Mutating a nanobody against quinol monooxygenase YgiN

The target is the quinol monooxygenase YgiN from the Rhizobium/Agrobacterium group, or possibly one domain of it.

Target sequence: MIEAIFAFRAKPGKEDQLREATLAIVEPTRSEEGCIQFVVLEDTDAPGTFFIRETWRDQAALDAHFAQPYLQELVEIHKQILAEPLKQHTLKVYA

Starting nanobody: EVQLVESGGGLVQAGGSLRLFCAASGFTFSSYTMAWLRQAPGKRREWVADIFNPGLKFYADSVKDRFTISRDNAKNTVSLQMNSLKPEDTAIYFCARSKENSYGPDGDYEDRYDYWGQGTQVTVSS

This is the structural model for those sequences.
Amino acid sequence: MIEAIFAFRAKPGKEDQLREATLAIVEPTRSEEGCIQFVVLEDTDAPGTFFIRETWRDQAALDAHFAQPYLQELVEIHKQILAEPLKQHTLKVYA
Amino acid sequence: EVQLVESGGGLVQAGGSLRLFCAASGFTFSSYTMAWLRQAPGKRREWVADIFNPGLKFYADSVKDRFTISRDNAKNTVSLQMNSLKPEDTAIYFCARSKENSYGPDGDYEDRYDYWGQGTQVTVSS
Repeated sequence: MIEAIFAFRAKPGKEDQLREATLAIVEPTRSEEGCIQFVVLEDTDAPGTFFIRETWRDQAALDAHFAQPYLQELVEIHKQILAEPLKQHTLKVYA
Repeated sequence: EVQLVESGGGLVQAGGSLRLFCAASGFTFSSYTMAWLRQAPGKRREWVADIFNPGLKFYADSVKDRFTISRDNAKNTVSLQMNSLKPEDTAIYFCARSKENSYGPDGDYEDRYDYWGQGTQVTVSS
């Protein structure tokens, strides 16, 4: 099991674009065989600040996800509209 | 102790190929973006390529389509396959670990890395 949170934030004025691009990958991601959980979250006090809580069966499943064309396209968008580098937190579950 | 040990450097003719390896130890390898940088004599260190875990690859324009970065998380290694080498590729090549697993908009990369190896010399003769 791979437990991760991806944290990222839009440049000012790009919040709606980032939200739309992020939501567009939800259905195809959840359809990937190794995807156990994929939940997109936005900070209610900071519009345009997003977190994605993800659970993958194993590292091979997460690697396959990053190889998907739709994710590679999203990465190119991220390079243009993120205010700072996207961060991956790989996590241990306690509860 | 974090350690990065480069190998595979050497002398090669222009147009030739060379493969560099970086053996990593002392940290959770899959938690970090790994990179290759290089420094030619009298020049500042420049970014060559990095690989976001699990596998997104990014290249400087000067090496795009000629160099391929790869990682093997089972062996804790990063490699750089260098094809169609030019005299301008002559440099000391450093393996580096980023401070975090990240990608995105960025300027100067010097402050992104917290550990480097000692480097391996690549010399491309004309």

Numbering runs sequentially along each chain, without an antibody scheme. The site on the target combines a helical surface (D63, F66, A67, Q72, V75, H78, K79), a loop (L82, E84, P85, L86) and strand residues including K87 and Q88. All structures and outcomes here are computed predictions, and no binding has been measured.

The starting nanobody is the first lead. Its CDR2 lays F52, P54, L56 and F58 against the helical surface, while its CDR3 places E100 and N101 along the strand, Y103 between helix and loop, and P105 on the loop. Mutations always refer to the binder.

Problem 1. What do Y103->H and P105->S do to the starting design?

Solution. The modelled interface deteriorates. Y103 rests against target V75, H78 and L86 and hydrogen-bonds to H78, while P105 meets target L82 and E84. Smaller, more polar replacements probably cover this largely nonpolar patch poorly, though the mutant cannot be placed reliably.

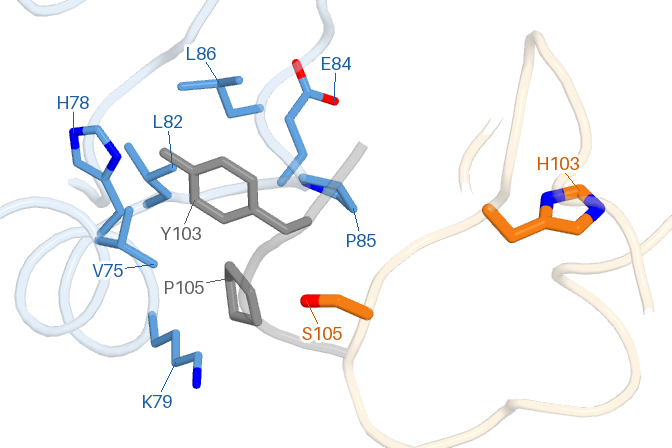
Y103->H and P105->S overlaid on the earlier pose near target H78, L82 and L86, with old side chains gray, new ones orange and target residues blue. The close-ups each come from a single predicted structure, whose polar contacts are dashed; the description keeps to bonds found in a majority of the models.

Problem 2. How does a design with P54->W, L56->A and Y103->L fare?

Solution. It underperforms in silico. In the current lead, P54 touches target L62, D63 and F66, and L56 spans target F66 and V75. The new pose is uncertain, but tryptophan may crowd the helix, alanine offers less surface, and leucine cannot make the side-chain hydrogen bond of Y103.

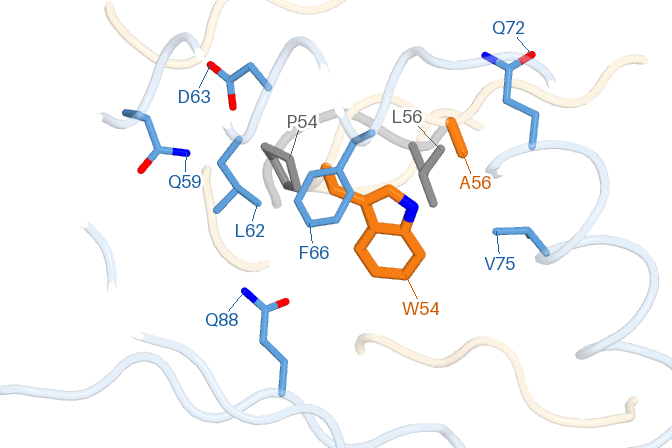
P54->W and L56->A beside target D63, F66 and V75.

Problem 3. What follows from F58->D with S102->K?

Solution. Predicted affinity decreases. F58 lies against target V75 and K79, whereas S102 only grazes target P85 and L86. Aspartate could in principle pair with that lysine, but no dependable pose emerges, perhaps because the aromatic packing matters more.

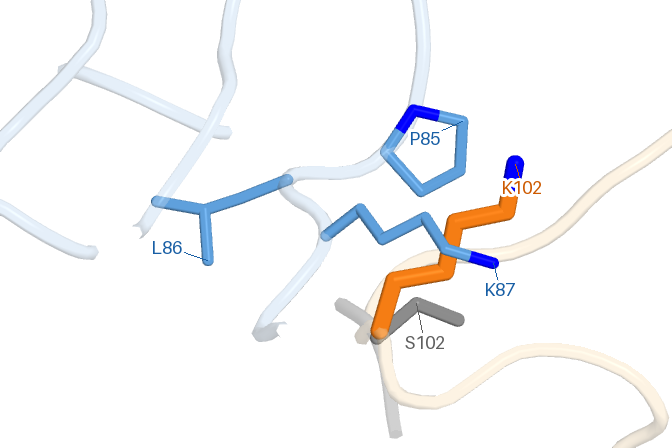
S102->K near target P85, L86 and K87.

Problem 4. What is the effect of P54->G and E100->T?

Solution. The predicted effect is negative. Glycine removes the proline ring from the helical surface and may loosen CDR2. Threonine removes the negative charge that E100 holds beside target K87. Either could explain why the binder finds no clear position.

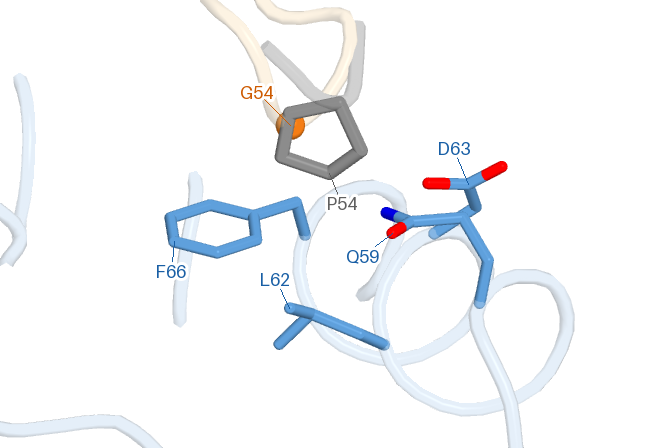
P54->G overlaid on the earlier pose by target L62, D63 and F66.

Problem 5. How do F52->H, P54->S and S102->D compare with the current lead?

Solution. This design is predicted to bind more weakly. F52 and P54 both press on target F66, and polar replacements plausibly suit that ring less well. Their new contacts, like those of D102, remain unresolved.

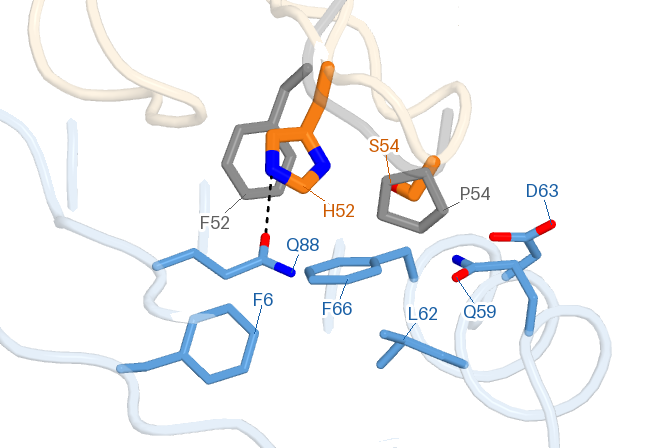
P54->S and F52->H near target D63, F66 and Q88.

Problem 6. What happens when P54->W is paired with L56->Y?

Solution. The modelled interface deteriorates. Both original residues adjoin target F66. Larger aromatics might stack there, but the lack of a trustworthy pose suggests that they do not fit together.

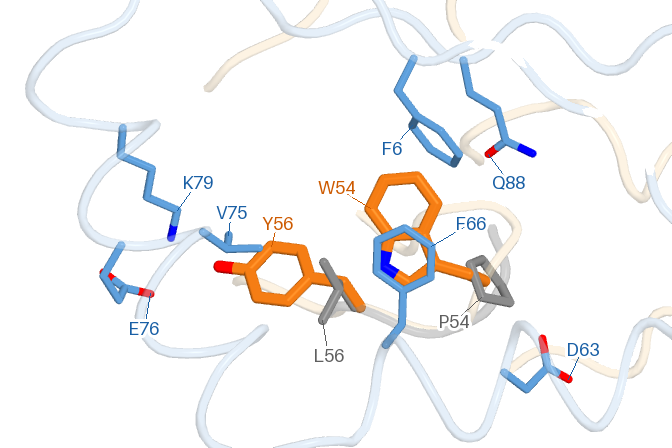
P54->W and L56->Y overlaid on the earlier pose around target F66 and V75.

Problem 7. What comes of N53->S, P54->G and E100->H?

Solution. Predicted affinity falls. N53 only brushes target Q59 and Q88, so the likelier costs are losing the proline against the helix and the glutamate against target K87. The mutant's placement is too uncertain to confirm this.

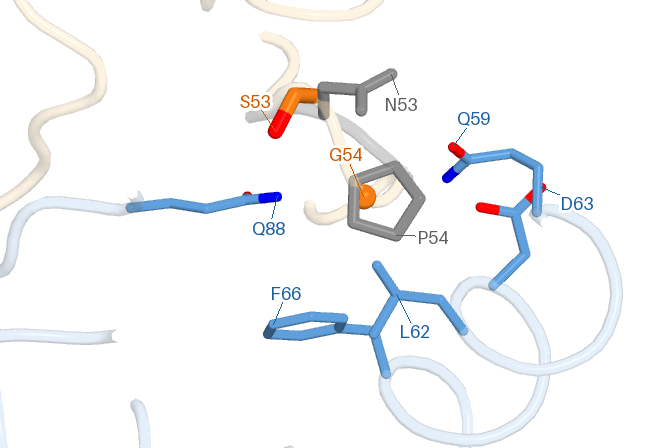
P54->G and N53->S overlaid on the earlier pose near target Q59, F66 and Q88.

Problem 8. How does P54->V with S102->M perform?

Solution. It underperforms in silico, with no settled pose. Valine keeps position 54 nonpolar beside target F66 but lacks proline's backbone constraint, so shape may matter. Alternatively, methionine may be too long beside target P85 and L86.

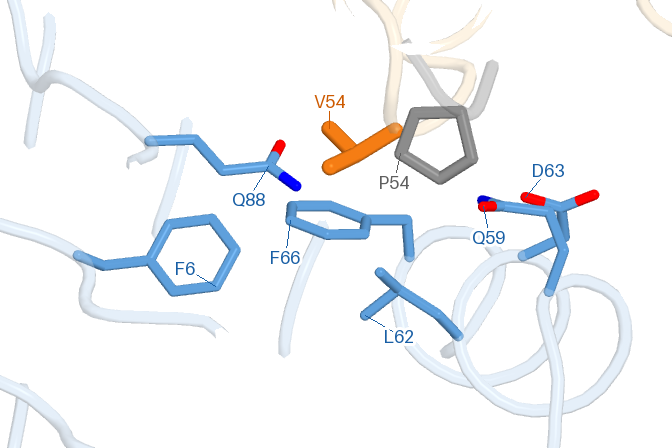
P54->V overlaid on the earlier pose by target L62, D63 and F66.

Problem 9. What do Y103->F and P105->F produce?

Solution. Their predicted effect is negative. F103 lacks the hydroxyl needed to hydrogen-bond with target H78, and F105 may reshape the turn beside target L82 and E84. No reliable structure distinguishes these explanations.

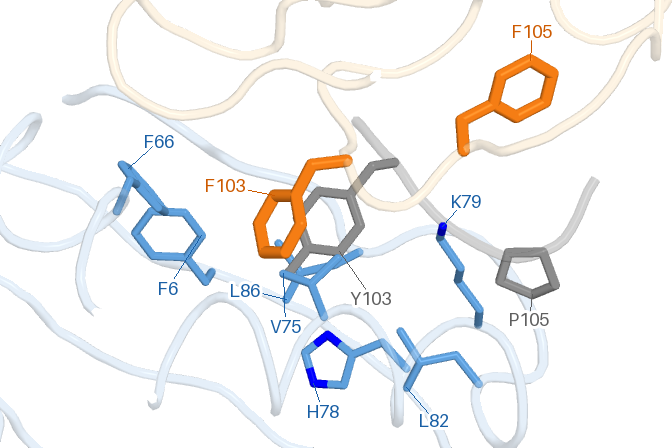
Y103->F and P105->F among target V75, H78, L82 and L86.

Problem 10. What if Y103->F comes with L56->T instead?

Solution. Weaker binding is predicted, and the pose is doubtful. The missing hydroxyl is again a suspect, but threonine also offers less nonpolar surface to target F66 and V75 than leucine does.

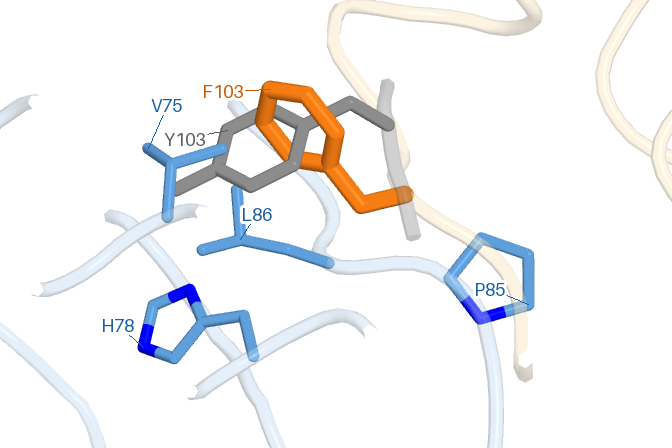
Y103->F beside target V75, H78 and L86.

Problem 11. How do E100->Y, S102->F and Y103->N affect the design?

Solution. The modelled interface deteriorates. CDR3 gives up its acid beside target K87 and its ring against target V75, H78 and L86. Aromatics at nearby positions apparently cannot compensate, and no convincing arrangement appears.

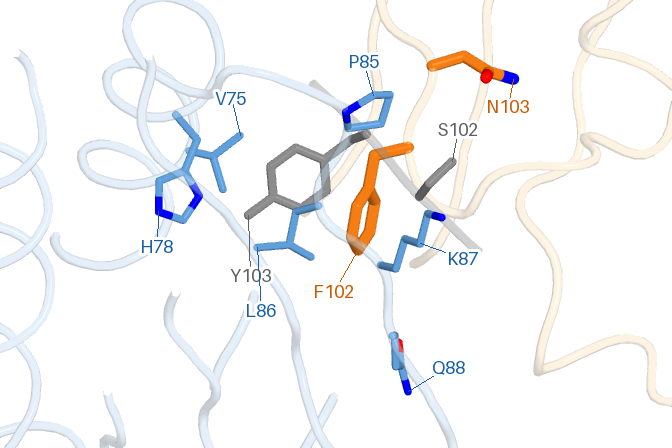
Y103->N and S102->F overlaid on the earlier pose near target H78, L86 and K87.

Problem 12. What results from G55->A and P105->W?

Solution. Predicted affinity increases, and this design becomes the current lead. G55 has no lasting contact, but A55 sits against target A67 and forms a backbone hydrogen bond to target Q72. W105 touches target P85 in place of L82 and E84, and binder N53 takes over from P54 against target F66. The added methyl plausibly seats CDR2 better, although neither mutation is tested alone.

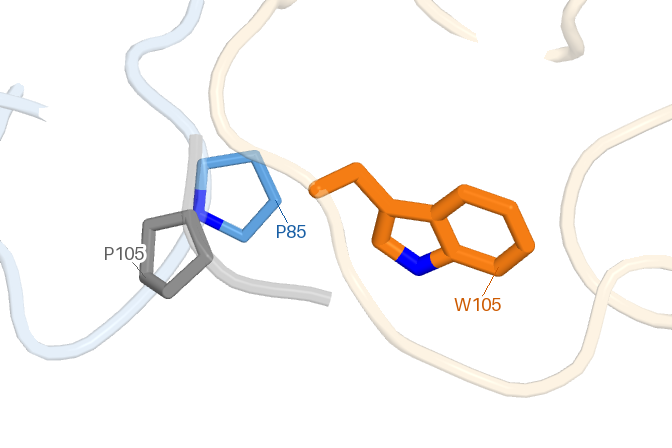
P105->W beside target P85, with the old binder overlaid on the new pose.

Problem 13. How does this lead respond to S30->N, A55->Y and E100->D?

Solution. Predicted affinity is about unchanged, so the current lead stays. Y55 spreads over target D63, F66 and A67 but loses the bond to Q72, while D100 gains a salt bridge with target K87. N30 gives up only a faint contact with target Q59. Gains and losses may cancel.

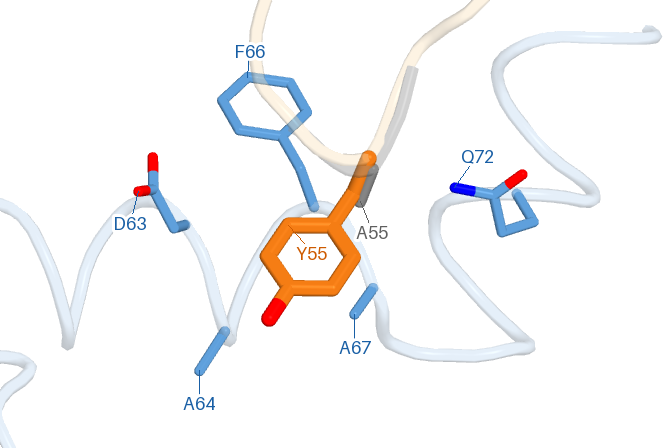
A55->Y near target D63, F66, A67 and Q72.

Problem 14. What is the effect of S31->L, F52->Y and N101->R?

Solution. The design underperforms in silico. Y52 adds a hydrogen bond to target Q88. R101 keeps the backbone pairing with Q88 but trades asparagine's additional hydrogen bond for packing, and position 31 stays peripheral. Binder E100 gains a salt bridge with target K87, while P54 leaves target D63. These mixed changes do not clearly explain the decline.

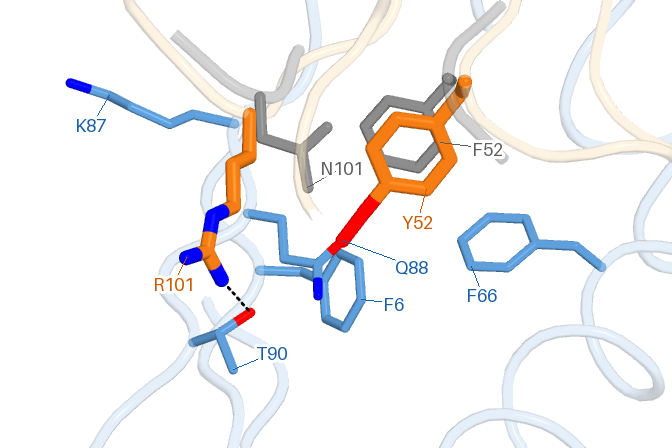
N101->R and F52->Y near target F66, K87 and Q88.

Problem 15. What happens with A55->I, N101->G and Y103->P?

Solution. Predicted affinity decreases sharply. In the current lead, N101 and Y103 pair backbone to backbone with target Q88 and L86. Proline lacks both an amide hydrogen and the aromatic ring, and glycine adds flexibility, so this pairing probably fails. Without a credible pose, the fit of I55 at target A67 is unknown.

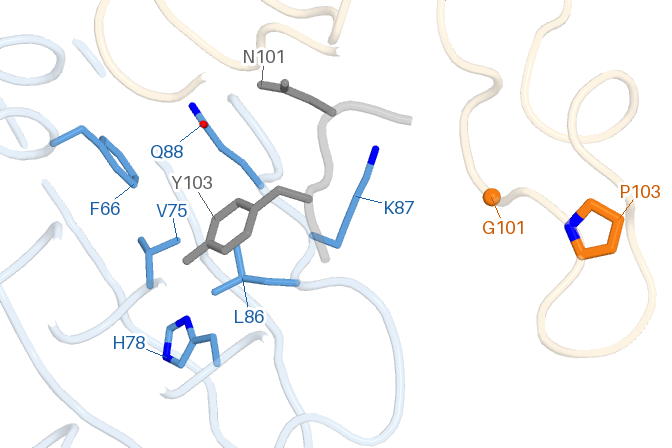
Y103->P and N101->G overlaid on the earlier pose by target H78, L86 and Q88.

Problem 16. How do W105->P, G107->S and Y109->S fare?

Solution. The modelled interface improves, and all three pass into the current lead. Restored P105 returns to target L82 and E84. Positions 107 and 109 make no persistent contact before or after, yet binder E100 gains a salt bridge with target K87, and S102 now leans on that lysine. The mutations may act partly through the shape of CDR3.

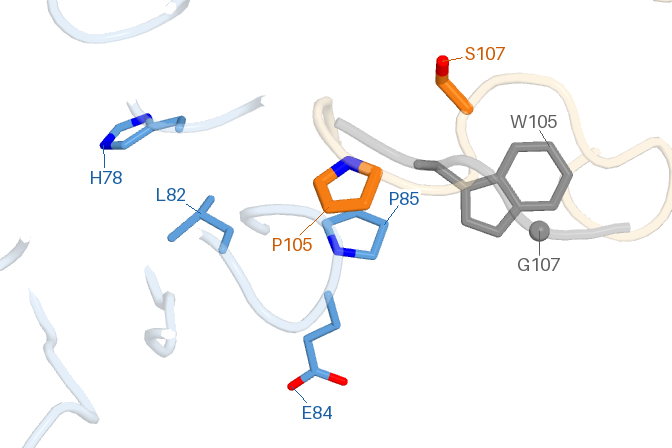
W105->P and G107->S with target L82, E84 and P85.

Problem 17. What do N101->F and R112->F do?

Solution. The design is predicted to bind more tightly and becomes the current lead. F101 keeps the backbone pairing with target Q88 and replaces the additional hydrogen bond with packing. F112 reaches target P85, where arginine has no stable contact. Binder S102 shifts from target K87 to a hydrogen bond with the backbone of target L86. Aromatic rings sit well against proline, which may help, but the credit belongs to the pair.

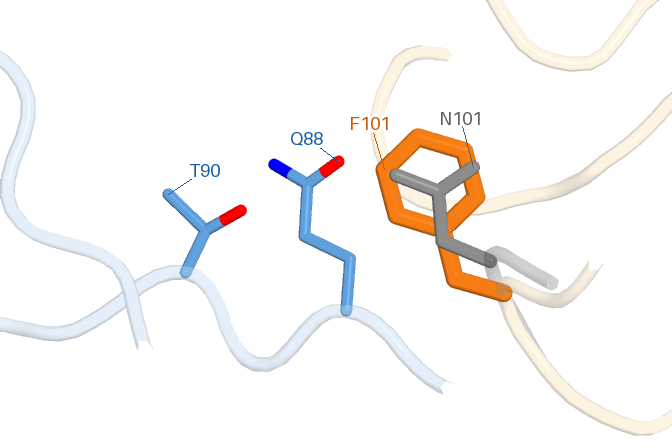
N101->F beside target Q88 and T90.

Problem 18. What follows from S102->G, Y103->F and P105->S?

Solution. The predicted effect is strongly negative, and the current lead stands. The mutations remove the hydroxyls that bond to target L86 and H78, along with the proline against target L82, E84 and P85. The binder can no longer be placed with confidence, probably because neighboring supports vanish together.

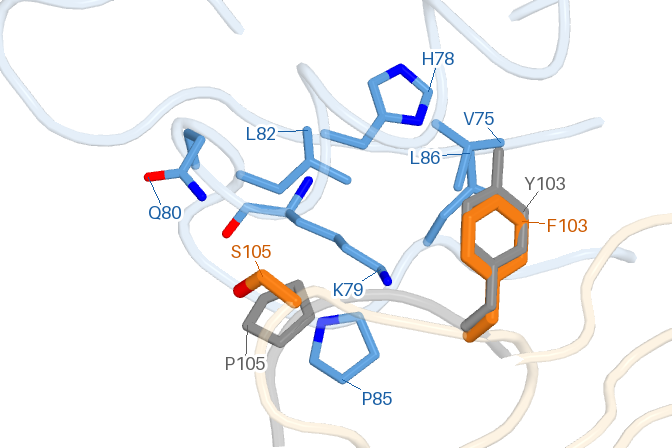
Y103->F and P105->S near target H78, L82, P85 and L86.

The best design overall comes from Problem 17 and carries G55->A, N101->F, G107->S, Y109->S and R112->F. It far outperforms the start in silico, although confidence in its modelled interface is only moderate.

Final nanobody: EVQLVESGGGLVQAGGSLRLFCAASGFTFSSYTMAWLRQAPGKRREWVADIFNPALKFYADSVKDRFTISRDNAKNTVSLQMNSLKPEDTAIYFCARSKEFSYGPDSDSEDFYDYWGQGTQVTVSS

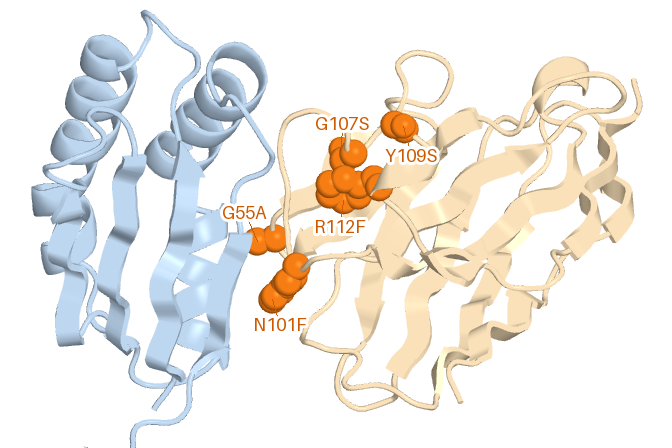
The whole final complex, with the target pale blue, the binder pale orange and side chains that differ from the start as orange spheres.

Because the mutations come in groups, preferences at single positions are inferences. On the target's helical surface, the predictions favor a mostly nonpolar CDR2: F52 and L56 around target F66, F58 against target V75 and K79, and a rigid P54 by target D63. Alanine at 55 suits target A67 and Q72, and tyrosine there appears tolerated.

Along the target's loop and strand, they favor backbone pairing from binder positions 101 and 103, with tyrosine at 103 supplying both a ring and a hydroxyl for target H78. They also favor an acid at 100 for target K87, serine at 102 for the target L86 backbone, phenylalanines at 101 and 112 against target Q88 and P85, and proline at 105, where tryptophan is also accommodated. They argue against replacing P54 or Y103, since every design that does so underperforms, and against making the nonpolar CDR2 contacts polar or disrupting the CDR3 backbone pairing.